# Mutating a minibinder against a bacteriocin from Commensalibacter intestini

The target was a bacteriocin from Commensalibacter intestini.

Target sequence: MRNLLQNEVEEISGGSAATVFGNLGATIGNVVNQSFQRTYGYAPAQSAVGPATELGTGIGTIIDSITNPKLIPTAVNDMIQGISDIVGVSKANSALVASK

Starting binder: SSSSKKSKEKKRRKLKRIAKKLVDGFFELFRILANDNDFAFADDDDDDGDDDDDRRDRRDRRIERILKEMKDLAKELKKL

Predicted starting complex, target first:
């Protein structure tokens, strides 16, 4: 069984790739929000944290599915939801910027 | 059977390849979102007001391309 990526994630986090990438997504979402605030001087209309967490979790679940293919539908659903929510955040924040 | 094991291993290699592409797309997407939030401060264009709209359009097209590629990869996953 060649599952080095899954094993390496479990060693580092003590958990799943979904958890590792979800947490990474939340961190990156905060960076995106902070960059918006720094750039424009006001808060974003919608936070990137939720959608980035969803997308990261979905990608991590795809990594988990290498050894558990039953996870593939869940991973796809999480990714599609994350993509949809990223589009929503981008549109809301762009509309806010344009309104100023 | 050796034929069945070969087919499962081919699926696993394809899944690993797709996972790597999705990770790359994830980081590239958020790199753009984090860096391009200052689109109102289009810094070194000195003479054309249309440049802010053009920069936003190019950023939006790049984001759309990344999201489309990720969506296409998700469709490939459904076929596995």

The structures and binding effects described here may be plausible, but all were computed and none was measured.

## The aromatic residues of the first helix

The first step was F26M. In the starting design, which served as the initial template, the binder's Phe26 lay against target residues Ile28, Leu55, Gly56 and Ile59. In the modelling, F26M appeared to be neutral, and the template stayed as it was.

The methionine kept Ile59 and reached the target's Phe21. Nearby, the binder's Phe30 traded target Ile86 for Gly25, and its Phe27 let go of Ile28. A long, flexible, nonpolar side chain could probably cover enough of this greasy surface to stand in for the ring.

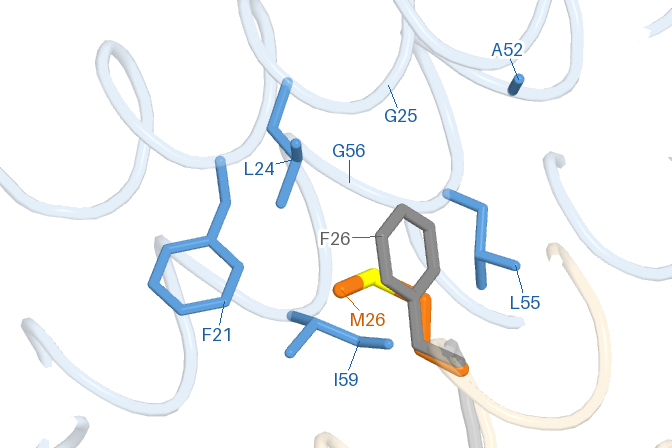
F26M beside target Phe21, Leu55, Gly56 and Ile59, with the old side chain in gray, the new one in orange and the target's residues in blue. These views use one predicted model apiece and draw its polar contacts as dashes; the description keeps to bonds found in a majority of the models.

Step 2 combined F27Y+L67M. The binder's Phe27 had rested on target Leu24 and Ile28, and Leu67, on its second helix, on target Ile83. Here the pair lowered predicted binding and was dropped.

Tyr27 only grazed the target's Phe21 and Leu24, while Met67 held Ile83 and added Ile86. The tyrosine is a natural suspect, since a hydroxyl is costly to bury among hydrocarbon side chains, but neither mutation was tried alone.

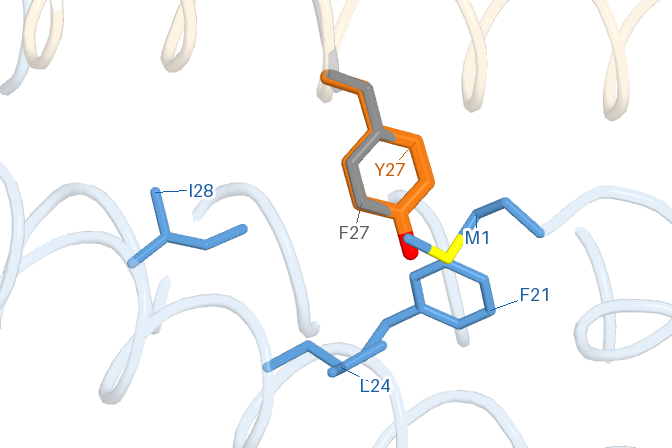
F27Y near target Phe21, Leu24 and Ile28.

## The second helix and its surroundings

Step 3 made D52A+E64D, at two acidic positions on the binder's second helix that had no lasting contact with the target. The variant was predicted to bind more tightly than the template, and it took the template's place.

Neither new residue engaged the target either. The differences lay on the binder's first helix, where Phe26 gained target Phe21 and Leu24 and Phe27 lost Ile28. Alanine favors a helix more than aspartate does, so an effect on the binder's own fold is conceivable, but the contacts do not really explain the gain.

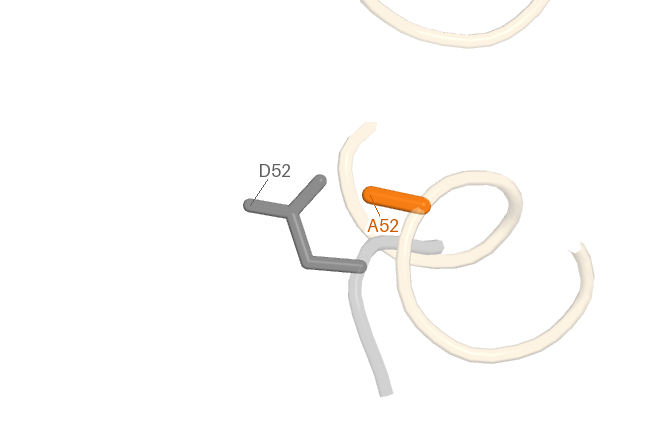
D52A, with no target residue close enough to be drawn.

Step 4 was D36E+L77F. Asp36, in the binder's loop, had touched target Ser35, and the binder's Leu77 had sat against target Ile62 and Val76. By the calculations, these mutations appeared to compromise binding, so they were set aside.

Glu36 found no regular partner. Phe77 kept Ile62 but exchanged Val76 for Ile72. The binder's Met70 and Ala74 both picked up target Met79, while its Arg12 came away from Ile66. The larger ring may have shifted how the helices sat, though the lost loop contact could equally have mattered.

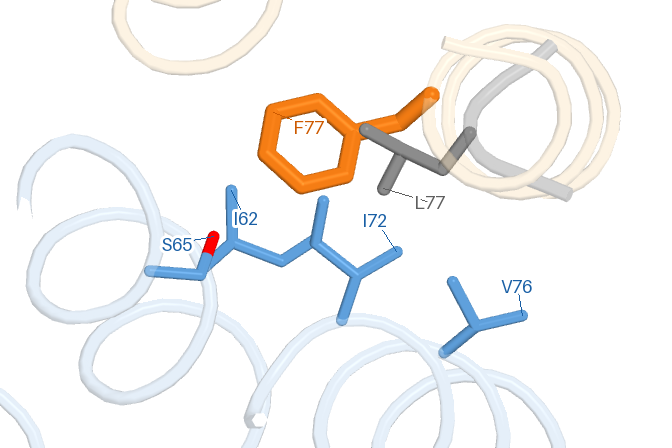
L77F among target Ile62, Ser65, Ile72 and Val76.

## The central hydrophobic patch and its edge

Step 5 introduced F30Q+A74Y. The binder's Phe30 had bridged Ile28, Ala52 and Ile86, which lie far apart in the target's sequence, whereas its Ala74 had only brushed target Val76 and Met79. Here predicted binding fell sharply, and the variant was discarded.

The binder could no longer be placed reliably on the target, so there were no new contacts to read. Glutamine would put a polar amide into a nonpolar patch, and tyrosine would need far more room than alanine. Either, or both, could have been responsible.

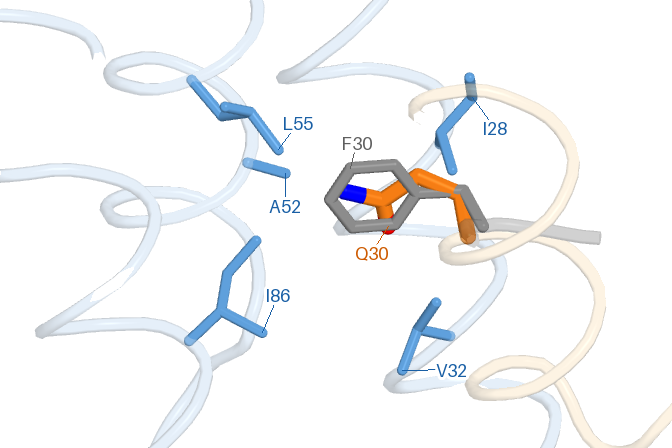
F30Q with target Ile28, Val32, Ala52, Leu55 and Ile86.

Step 6 tried L15I+K71G. The binder's Leu15 had leaned on target Ser65 and Ile66, and its Lys71 had made only glancing contact with Ile83. The modelled complex was about as tight as the template's, and the template was retained.

Ile15 kept target Ile66 and reached Ile72 in place of Ser65, while Gly71 remained at the fringe of Ile83. One aliphatic side chain had replaced another of the same size, and the lysine had been doing little, which probably explains the indifference.

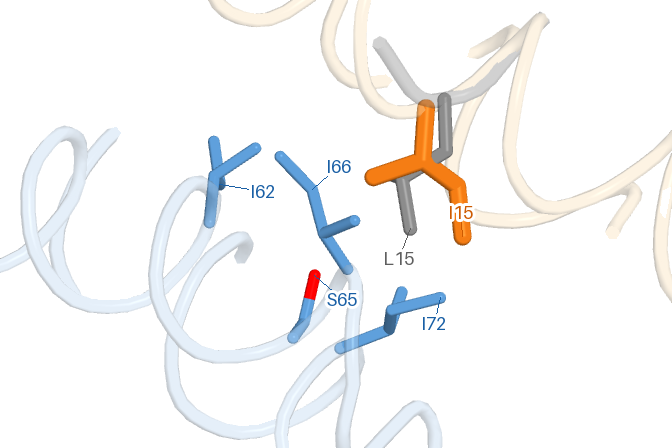
L15I beside target Ile62, Ser65, Ile66 and Ile72.

Step 7 paired F30L+N35D. The binder's Phe30 still spanned target Ile28, Ala52 and Ile86, and its loop residue Asn35 had no persistent partner. In the predictions, the pair appeared to weaken binding, and it was not kept.

Leu30 held only Ile28, and Asp35 stayed clear of the target. The binder's Leu29 took up target Ile86, but its Phe26 lost Leu24 and Ile28. Leucine was probably too small to span the patch as the ring had, although the added negative charge in the loop may also have contributed.

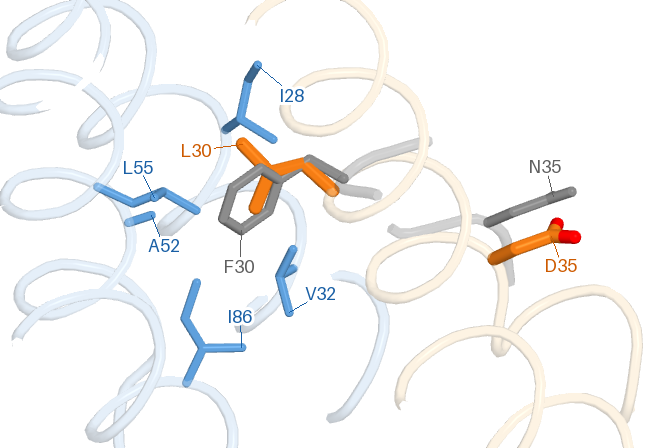
F30L+N35D, with target Ile28, Val32, Ala52, Leu55 and Ile86 drawn.

Step 8 was L15F+F26V. The binder's Leu15 had touched target Ser65 and Ile66, and its Phe26 had been nested among target Phe21, Leu24, Ile28, Leu55, Gly56 and Ile59. The variant was predicted to bind far less tightly than the template and was rejected.

No trustworthy arrangement of the complex emerged. Valine is short, branched and a poor helix former, so it may have left a hollow that methionine had been long enough to fill. A clash from the ring at position 15 could not be excluded.

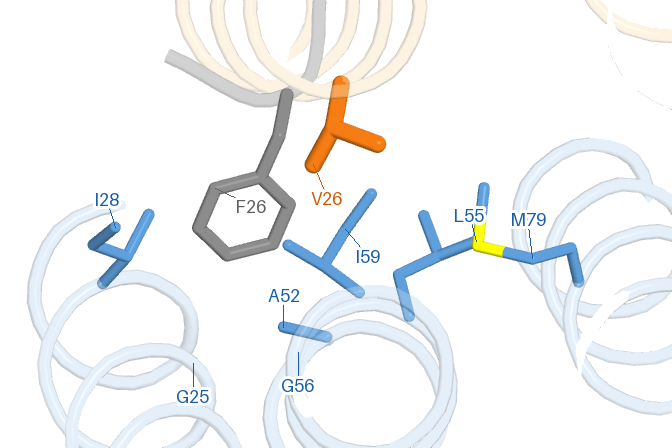
F26V facing target Ile28, Leu55, Gly56 and Ile59.

## The loop between the helices

Step 9 made the single mutation D36N, where the binder's aspartate had touched target Ser35. Here the mutation raised predicted binding, and the variant became the template.

Asn36 settled against the target's Thr39 and Tyr40, and the binder's Phe27 regained Ile28. Asparagine has nearly the shape of aspartate without the charge. A neutral residue is easier to strip of water, which probably let the loop lie against these uncharged side chains. That would also fit the failure of Glu36 to make contact in step 4.

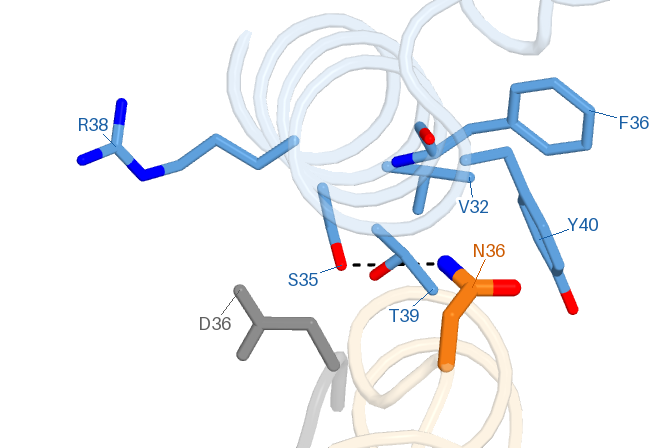
D36N near target Ser35, Phe36, Thr39 and Tyr40.

Step 10 changed the same position with N36P, replacing the asparagine that lay against target Thr39 and Tyr40. Computationally, N36P appeared to make little difference, so asparagine stayed.

Proline kept both partners and also touched target Ser35. Since its side chain cannot form hydrogen bonds, the earlier gain probably owed more to a compact, uncharged residue than to the amide itself.

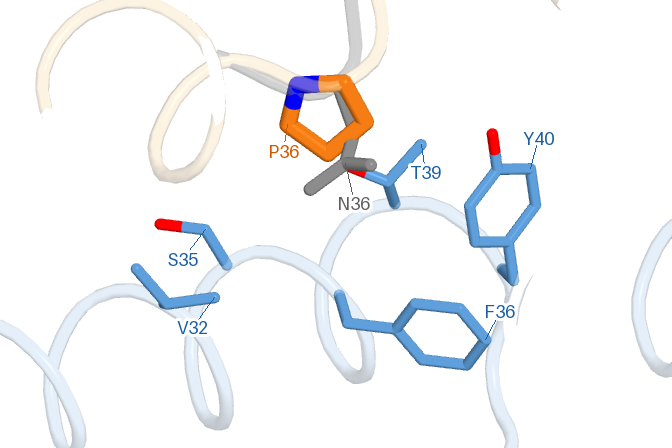
N36P next to target Ser35, Thr39 and Tyr40.

## The binder surface facing target Phe21

Step 11 was V23I, at a first-helix position where the binder's valine had touched target Phe21. The complex was computed to be about as tight as before, and the mutation was not carried forward.

Ile23 kept Phe21 and extended to target Ile63, but the binder's Phe27 lost Ile28. The extra carbon evidently fitted, and its benefit may have been too small to matter or been offset by that loss.

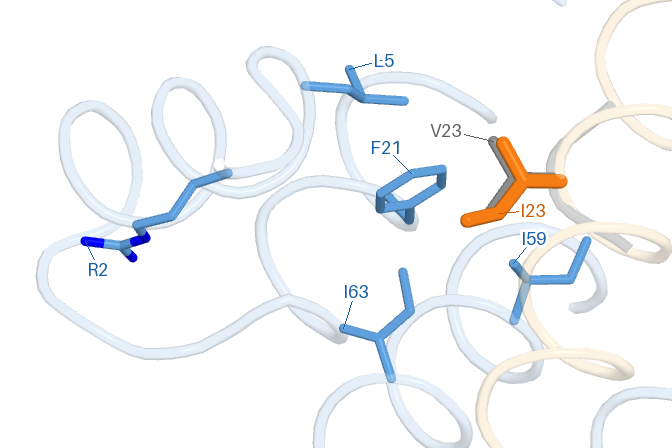
V23I near target Phe21, Ile59 and Ile63.

Step 12 revisited F26M on the current template, in which the binder's Phe26 contacted target Ile28, Leu55, Gly56 and Ile59. Here the mutation kept predicted binding steady, and phenylalanine remained.

Met26 touched target Phe21, Leu55 and Ile59, and the neighbors responded as in step 1, with the binder's Phe30 trading Ile86 for Gly25 and its Phe27 losing Ile28. Agreement on two backgrounds suggested that this site needed nonpolar reach more than aromaticity.

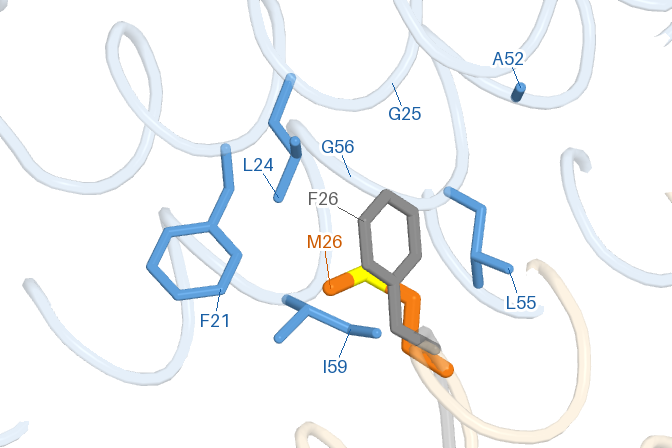
F26M with target Phe21, Gly25, Leu55, Gly56 and Ile59.

## The surfaces around target Ile83 and Val32

Step 13 made L67F+A74L, enlarging two residues on the binder's second helix. Leu67 had rested on target Ile83 and Ile86, while Ala74 had skimmed Val76, Met79 and Ile80. The variant was predicted to bind less tightly than the template and was dropped.

Phe67 added target Val87 to the leucine's partners, and Leu74 pressed on Val76 and Met79, but the binder's Met70 lost Leu55. The added bulk may have propped the helix away from the target, so that local gains came at the expense of the overall fit.

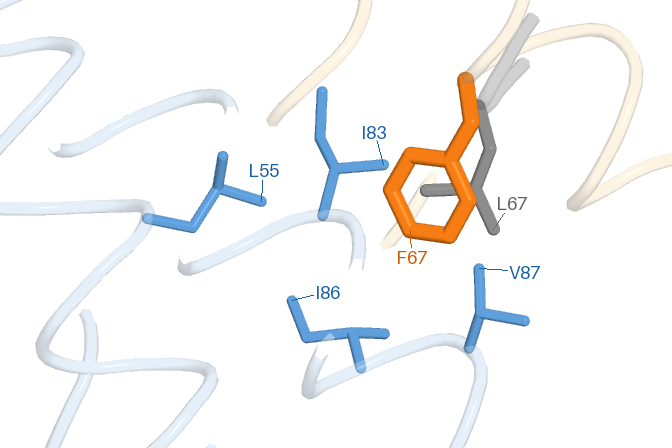
L67F against target Leu55, Ile83, Ile86 and Val87.

Step 14 combined A34I+L67A. The binder's Ala34 had touched target Val32 and made a backbone hydrogen bond to Ser35, and its Leu67 still lay on Ile83 and Ile86. In the modelling, the pair appeared to boost binding, and it was adopted into the template.

Ile34 preserved the alanine's interactions and added target Val31, while Ala67 only lightly met Ile83 and Val87. Elsewhere in the binder, Phe30 gained target Val32, Arg56 reached Val97 and Lys71 formed a hydrogen bond to Ser84, though Phe27 lost Ile28. Isoleucine probably covered the valines better, and the smaller residue at 67 may have let the second helix settle closer. The credit could not be divided between them.

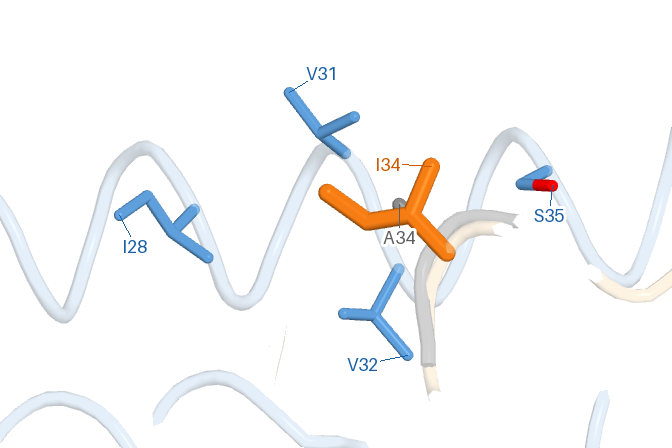
A34I beside target Ile28, Val31, Val32 and Ser35.

## The rim of the interface

Step 15 was L15T+D53A. The binder's Leu15 had contacted target Ser65 and Ile66, and its Asp53 had no regular partner. Here predicted binding held level, and the template was unchanged.

Thr15 retained Ile66 and Ala53 stayed out of the interface, while the binder's Ala74 lost its contact with target Ile80. With threonine tolerated as well as isoleucine, position 15 seemed to be an edge site that asked for only modest contact.

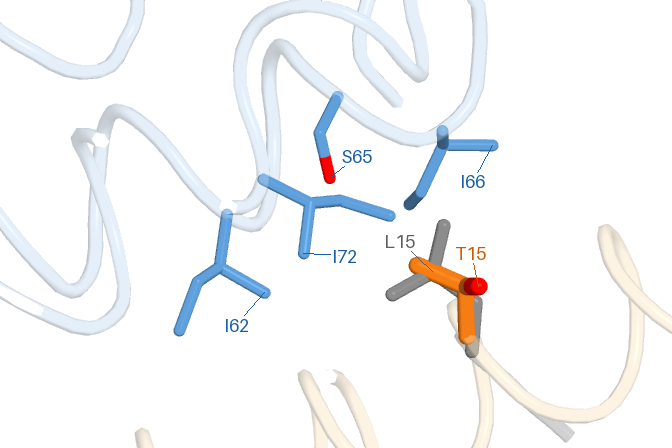
L15T near target Ile62, Ser65, Ile66 and Ile72.

Step 16 made D57A+D60N on the binder's second helix. Asp57 had not engaged the target, whereas Asp60 had been hydrogen bonded to target Ser94. The variant was predicted to bind about as tightly as the template and did not replace it.

Ala57 remained free, and Asn60 kept the bond to Ser94. An amide can pair with a serine hydroxyl much as a carboxylate can, so the charge was apparently dispensable.

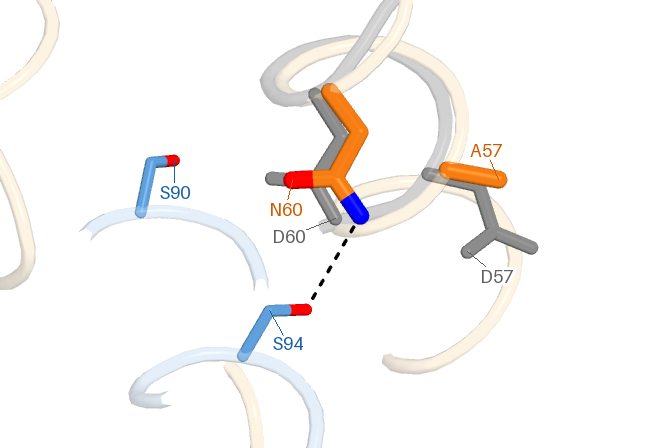
D57A+D60N, with target Ser90 and Ser94 drawn.

## The resulting complex

The best design was the template from step 14, carrying A34I+D36N+D52A+E64D+L67A. It was predicted to bind far better than the starting design, and its interface was modelled with confidence.

Final binder: SSSSKKSKEKKRRKLKRIAKKLVDGFFELFRILINNNDFAFADDDDDDGDDADDRRDRRDRRIDRIAKEMKDLAKELKKL

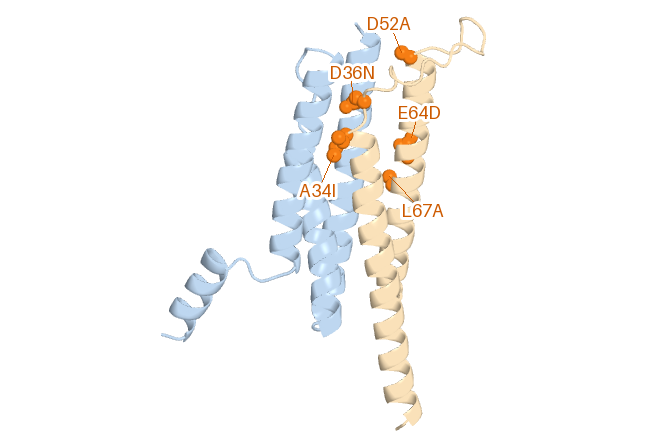
The whole final complex, with the target in pale blue, the binder in pale orange and the side chains that differ from the start as orange spheres.

## What this target wants from a binder

The predictions favored a hydrophobic core on the binder's first helix. Phe30 covered target Ile28, Val32, Ala52, Leu55 and Ile86, and both variants that replaced it fared worse, each alongside another mutation. Position 26, over target Ile28, Leu55, Gly56 and Ile59, suited a large nonpolar residue, either phenylalanine or methionine. The binder's Leu22, Val23, Phe27, Leu33 and Ile34 extended this surface, with the backbone of Ile34 bonding to target Ser35.

In the loop, the models favored a compact, neutral residue at binder position 36, against target Thr39 and Tyr40. Asparagine, which also bonded to Ser35 in the final complex, and proline both served.

On the second helix, the favored design kept small residues at 67 and 74, with Met70 on target Leu55 and Leu77 on Ile62 and Val76. Binder positions 60 and 71 supplied hydrogen bonds to target Ser94 and Ser84, and positions 15 and 60 tolerated some variety.

The predictions argued against an acidic residue at binder position 36. Less firmly, because these mutations came in pairs, they also argued against a short side chain at 26, a smaller or polar one at 30, a hydroxyl at 27, and added bulk at 67, 74 or 77.